Biochemist: The target is a post-transcriptional regulator from Bacillales, possibly just one domain of it: MPEHELMQCIEELCNSKAREFRMYGYENVTGEQVWACVSENYRRGWPRLNRLVNDIISLKANRFMNWLMLSVYKDDDDKNEKK

The starting nanobody, numbered sequentially along its chain, is: DVQLVESGGGVVQPGGSLRLSCVASGYTSSLSIIGWYRQAPGKEREKVAHILRLGFSTYADSAKGRFTISRDESKNTVYLQMNSLRPEDTAAYYCRASSLLTGRDYWGQGTLVTVSS

Modelled complex:
Amino acid sequence: MPEHELMQCIEELCNSKAREFRMYGYENVTGEQVWACVSENYRRGWPRLNRLVNDIISLKANRFMNWLMLSVYKDDDDKNEKK
Amino acid sequence: DVQLVESGGGVVQPGGSLRLSCVASGYTSSLSIIGWYRQAPGKEREKVAHILRLGFSTYADSAKGRFTISRDESKNTVYLQMNSLRPEDTAAYYCRASSLLTGRDYWGQGTLVTVSS
């Protein structure tokens, strides 16, 4: 199925970007985290394929790490609020 | 085209659990992303979780650790298992499916979840 193959390619692009970040020294980065970071900006609607691919390919390590750090702080704050 | 039907909503006490189902029919092979959104009265609709066709899943901060999205491809069904429910989870829950190839979005009619003592 064309859509199935497309989505496999998208997930593989995310995995490849994660591998790139791990080569820079950012341990434990996963393709799923790359997807979560990129897709966060798509709350109002999903982009066309070419924009999605560009957003994954162009994702920079500093933007990803900033996003990851903010996600960790949100989780800690939520847990502290439960206390 | 594609049709989405949600079910599994209801009234539950805080701390309880519900499992929502979203059954897709029609040209479902064209769908890239399926997810759950919710809208509480007087609030904007917000993402809860989504799952990609081949398995990546992502959660809103409010859902992490309590909700699990999963997929049964043989039934064209996506589930949202909601555990440790809180009153602030009270909302209409909507299934959304999207095709990245065509740019089309599809929405279900919603299923109501009420969490109250």

Structural biologist: All the structures and outcomes here are computed predictions, and none has been checked by experiment.

Biochemist: The first round pairs L101R with R104S in CDR3. Is that worth synthesizing if I want tighter binding?

Structural biologist: Probably not; predicted binding is about unchanged. L101 rests against the target's E3 and L6, and arginine keeps the L6 contact while forming a salt bridge with E3. Position 104 makes no lasting contact either way. The new charge pairing brings no net gain, and the starting design remains the reference.

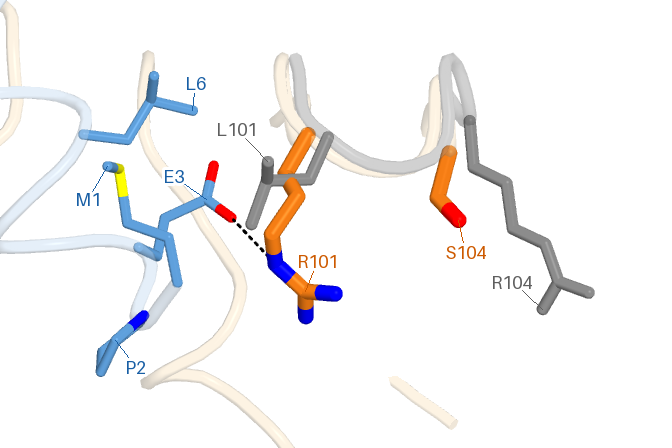
The L101R, R104S variant near target M1, P2, E3 and L6, with old side chains gray, new ones orange and target residues blue. Only one of the repeated predictions is pictured each time, with dashes for its possible hydrogen bonds; a bond that most other predictions lack is treated as absent in the text.

Biochemist: Does S30R in CDR1, together with L101A, bind more or less avidly than the reference?

Structural biologist: Less avidly, by prediction. S30 only grazes the target's E3, while alanine at 101 removes most of the side chain that meets E3 and L6. The variant has no reliable modelled placement, so I can't apportion the loss.

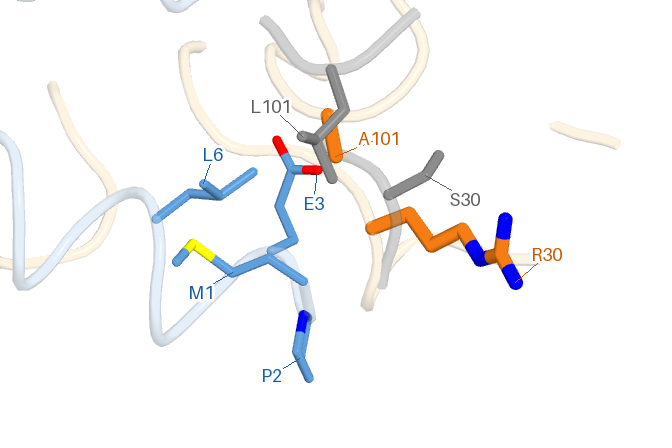
L101A and S30R, shown with target M1, P2, E3 and L6.

Biochemist: Can R53I in CDR2 out-bind the reference?

Structural biologist: Yes, by a wide predicted margin. Arginine lies against the target's H4 and M7, and isoleucine retains just M7. A compact hydrophobic side chain may suit that methionine better than a long, charged one. Nearby, the binder's L52 and L54 lose contacts with target E11, while its F56 reaches target C14, so the gain may involve the loop resettling. R53I joins the reference.

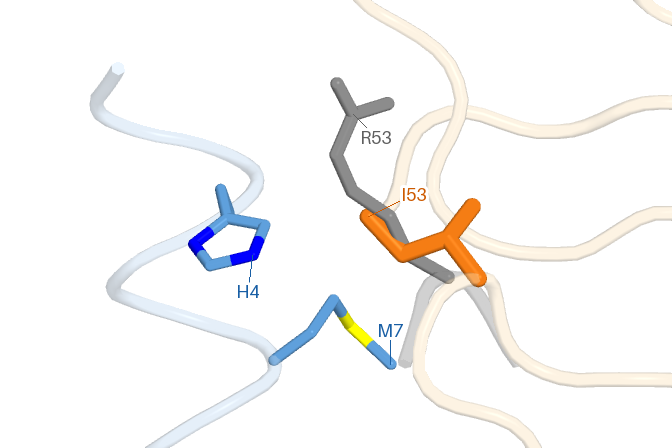
R53I beside target H4 and M7.

Biochemist: How would you tag S32V in CDR1: better, worse or tie?

Structural biologist: Worse in the predictions, and greatly so. S32 hydrogen-bonds to the target's E3 and fits against E3 and M7. Valine has no hydroxyl to offer the carboxylate and adds a branch, which plausibly explains why no convincing complex emerges.

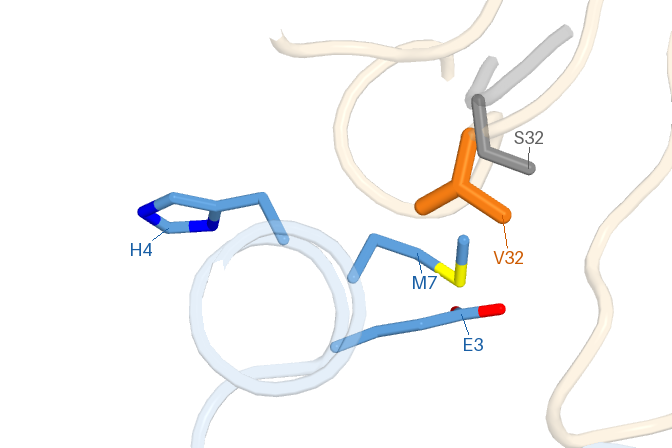
S32V with target E3, H4 and M7.

Biochemist: Would T58A in CDR2 be worth making?

Structural biologist: Likely so; it is predicted to bind better. Both threonine and alanine touch the target's A36, so the changes lie elsewhere. The binder's H50 now nestles against target W35, and its K47 and R96 hydrogen-bond to the target backbone at Y42 and R44, respectively. The smaller side chain may let the surfaces settle closer. T58A is carried forward.

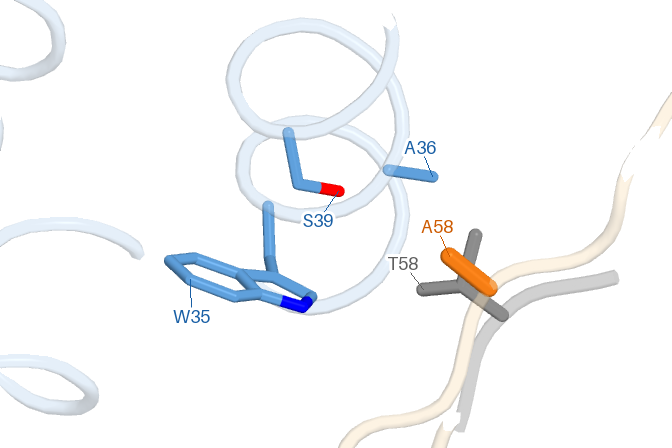
T58A near target W35, A36 and S39.

Biochemist: Is H50F, also in CDR2, a more or less avid binder?

Structural biologist: Much less avid, in the model. H50 sits against the target's W35 and W46 and hydrogen-bonds to W35. Phenylalanine touches both tryptophans and adds target S39, but cannot make that bond. Aromatic packing alone seems insufficient here.

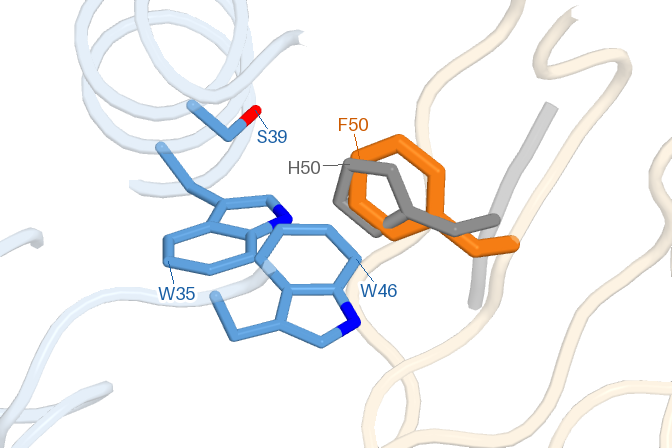
H50F among target W35, S39 and W46.

Biochemist: Could G55P in the same loop beat the reference?

Structural biologist: No, it is predicted to fall far short, with no dependable docked arrangement. G55 hardly meets the target, just brushing E32. Proline restricts the backbone and removes its amide hydrogen, so I suspect the loop can no longer take the shape it needs.

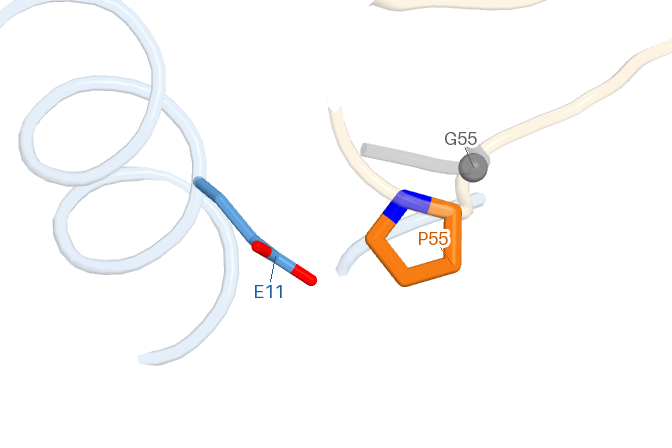
G55P beside target E11.

Biochemist: Better, worse or tie for L54H in CDR2?

Structural biologist: Far worse, as computed. Leucine lies across the target's H4, M7 and Q8. Histidine keeps M7 and Q8 and hydrogen-bonds to the backbone of H4. The contacts don't readily explain so large a drop, though a polar ring may fit poorly against this helix.

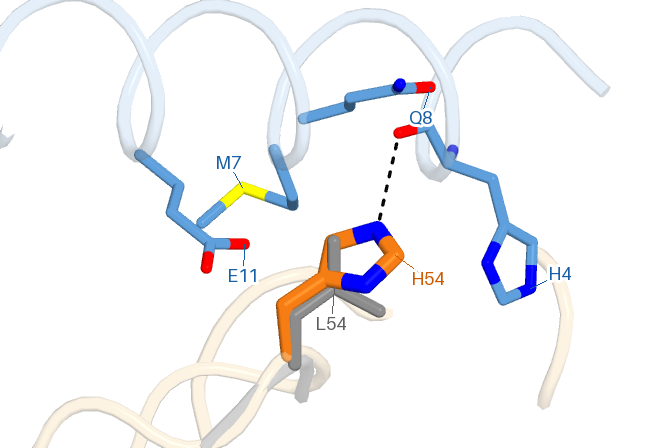
L54H with target H4, M7, Q8 and E11.

Biochemist: Should I synthesize L54P combined with S99T in CDR3?

Structural biologist: No, it probably binds much worse, and the model can't place it with confidence. Proline could distort CDR2 where L54 meets the target's H4, M7 and Q8. Threonine keeps a hydroxyl, but its methyl could disturb the hydrogen bond from S99 to target E3. Either or both may be responsible.

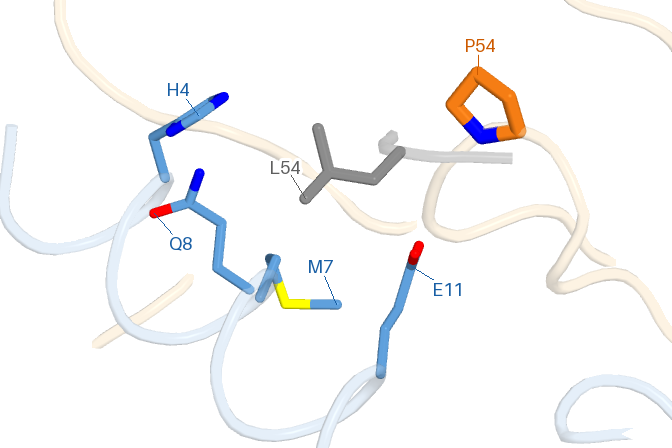
L54P near target H4, M7, Q8 and E11, with the variant laid onto the earlier design's pose.

Biochemist: Does H50Q bind more or less avidly than the reference?

Structural biologist: Far less avidly, according to the prediction. Glutamine still touches the target's W46, but hydrogen-bonds to S39 and gives up W35 altogether. Taken with phenylalanine, this suggests that histidine suits the site by combining a flat ring with a hydrogen bond to W35.

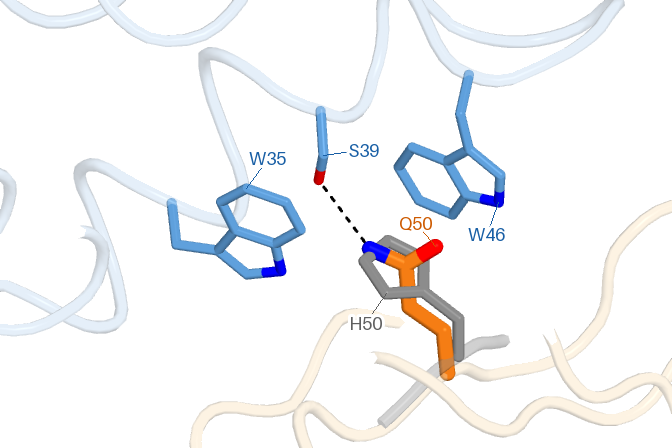
H50Q with target W35, S39 and W46.

Biochemist: Can L52Q in CDR2 outdo the reference?

Structural biologist: No, its predicted binding is much weaker. The binder's L52 lies between the target's M7 and W35, both largely nonpolar. An amide there would probably shed water without finding good partners, although the variant's placement is too uncertain to confirm that.

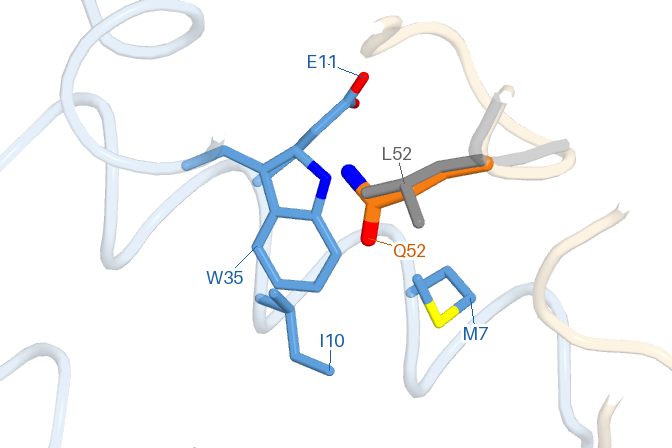
L52Q amid target M7, I10, E11 and W35.

Biochemist: Which tag goes on L54A together with G103E in CDR3?

Structural biologist: Better, as predicted. Alanine gives up leucine's contact with the target's H4, keeps M7 and Q8, and reaches E11. The binder's L52 also meets E11, its G55 backbone hydrogen-bonds to that glutamate, and its I53 touches target E3. Meanwhile, position 103 goes from no stable contact to a salt bridge with target R48. A snugger CDR2 and the new charge pair could each help, but neither mutation is tried alone. Both enter the reference.

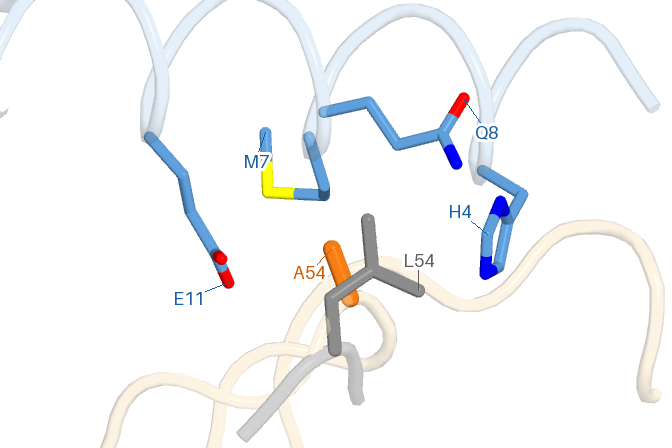
L54A beside target H4, M7, Q8 and E11.

Biochemist: Is S30D in CDR1 worth making for tighter binding?

Structural biologist: Probably not; the predictions put it about level. Like serine, aspartate only skims the target's E3. Elsewhere, the binder's E44 gains a salt bridge with target R44, while the backbones of its L100 and L101 lose their hydrogen bonds to E3. These changes may offset each other, and the reference stands.

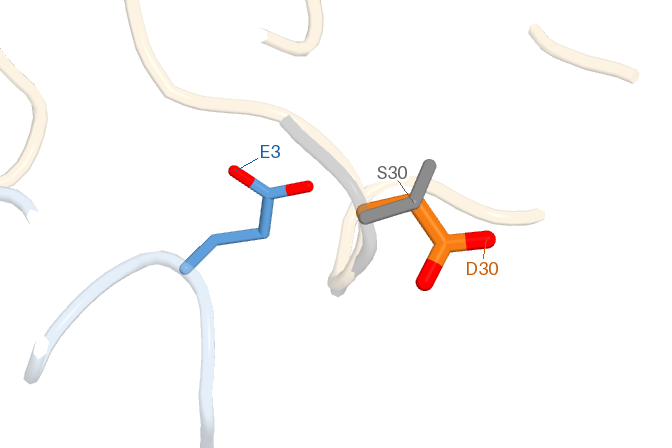
S30D near target E3.

Biochemist: And S30N, more avid or less?

Structural biologist: About equally avid, by prediction, so it isn't kept. Asparagine also scarcely reaches the target's E3, and the same CDR3 backbone bonds disappear. With charged and neutral replacements both tying, position 30 looks peripheral.

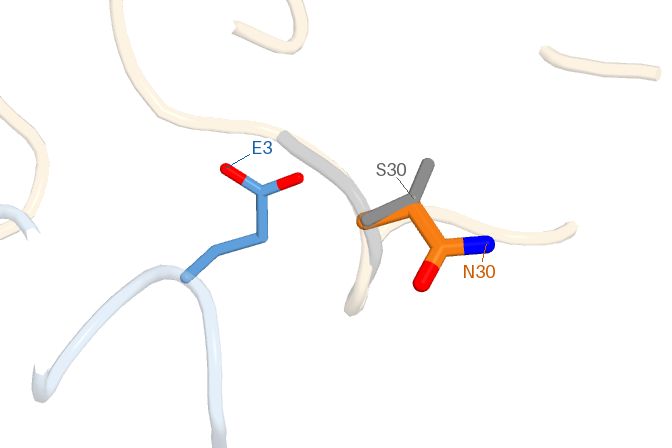
S30N near target E3.

Biochemist: Can I33F in CDR1 with F56V in CDR2 out-bind the reference?

Structural biologist: No, the pair is predicted to fall well short, and yields no trustworthy complex. I33 leans on the target's W46, while F56 spreads over its E11, G31, E32 and W35. A ring at 33 might crowd the tryptophan, and valine at 56 might leave a gap, but this round can't separate those effects.

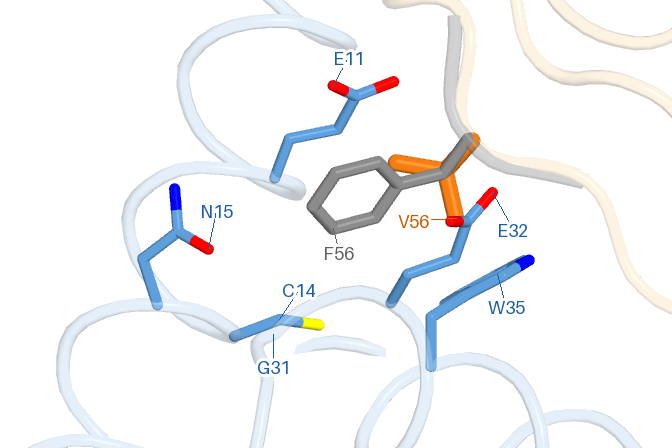
F56V near target E11, C14, N15, G31, E32 and W35, with the variant laid onto the earlier design's pose.

Biochemist: How do you tag F56L on its own?

Structural biologist: Worse, with a large predicted loss. Leucine still touches the target's E11, E32 and W35 and picks up C14, but loses G31 and the backbone hydrogen bond to E11. The binder's neighbouring S57 also loses its backbone bond to E32. I infer that the broad ring both fills this surface and positions the loop.

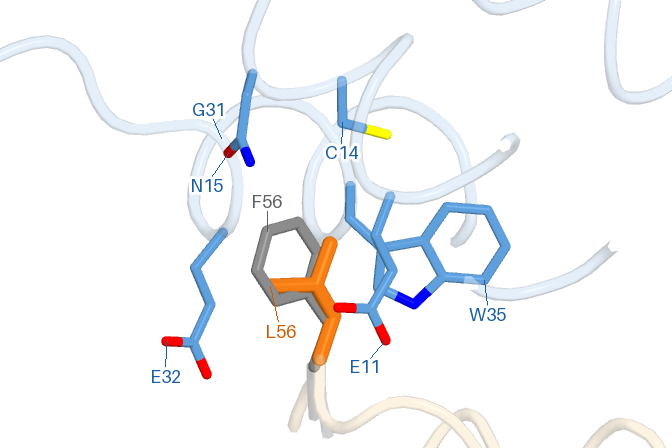
F56L with target E11, C14, N15, G31, E32 and W35.

Biochemist: Would you synthesize R96Q with L100A, both in CDR3?

Structural biologist: No, they probably weaken binding. Glutamine trades arginine's hydrogen bond to the target's R44 backbone for one to W46. Alanine preserves the backbone bond to target E3 but loses leucine's packing against M7 and W46. That lost hydrophobic contact is a plausible cause, though the change at 96 may contribute too.

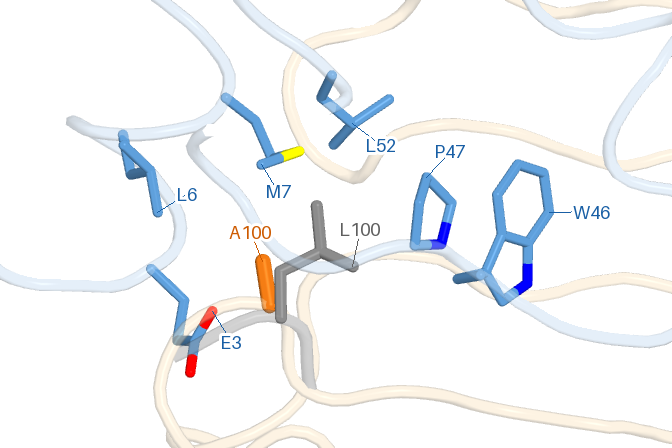
L100A with target E3, L6, M7, W46, P47 and L52.

Biochemist: Does S57R in CDR2 bind more or less avidly?

Structural biologist: Roughly equally, in the model. Serine hydrogen-bonds to the target's E32 through both backbone and side chain. Arginine keeps the backbone bond and substitutes a salt bridge, perhaps gaining little because water competes for the charges. The reference keeps serine.

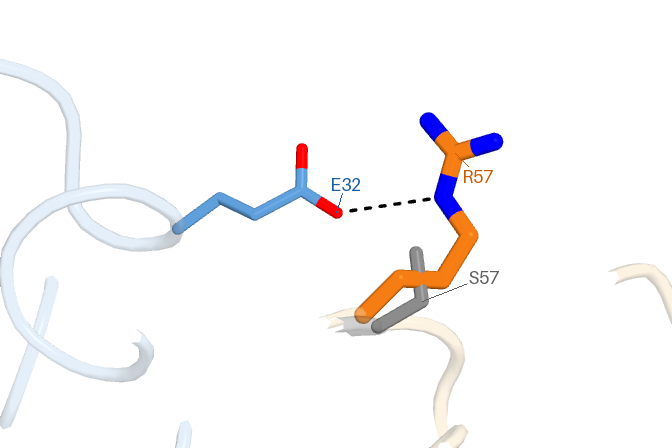
S57R beside target E32.

Biochemist: Which design comes out best overall?

Structural biologist: The one carrying R53I, L54A, T58A and G103E, which is predicted to bind far better than the start, with a confidently modelled interface.

Its sequence is: DVQLVESGGGVVQPGGSLRLSCVASGYTSSLSIIGWYRQAPGKEREKVAHILIAGFSAYADSAKGRFTISRDESKNTVYLQMNSLRPEDTAAYYCRASSLLTERDYWGQGTLVTVSS

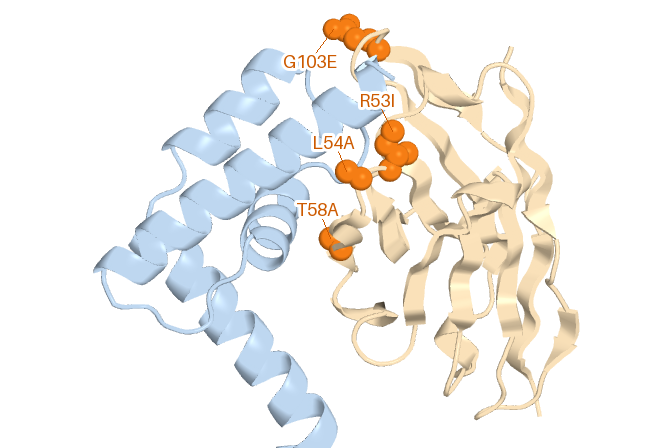
The whole final complex, with the target pale blue, the binder pale orange and side chains that differ from the start as orange spheres.

Biochemist: So what does this target want from a binder?

Structural biologist: The predictions favor close hydrophobic packing around the target's M7, W35 and W46, with well-placed polar groups alongside. CDR2 carries much of this. On the binder, they favor histidine at 50 for bonding to W35, leucine at 52, isoleucine over arginine at 53, glycine at 55, phenylalanine at 56 and a small alanine at 58. Alanine at 54 and glutamate at 103, facing target R48, are supported only as a pair.

CDR1 and CDR3 hold the target's E3 through the hydroxyls of S32 and S99 and the backbone of L100 and L101. The binder's I33 and L100 cover target W46, although the evidence for 33, 99 and 100 comes from paired mutations.

The predictions argue against proline in the CDR2 turn, a polar residue at 52, histidine at 54, valine at 32, a smaller side chain at 56, and replacing H50 with only a ring or only a polar group. Small polar swaps at 30 and arginines aimed at target E3 or E32 bring no computed gain, so a new salt bridge is not in itself a reason to expect tighter binding.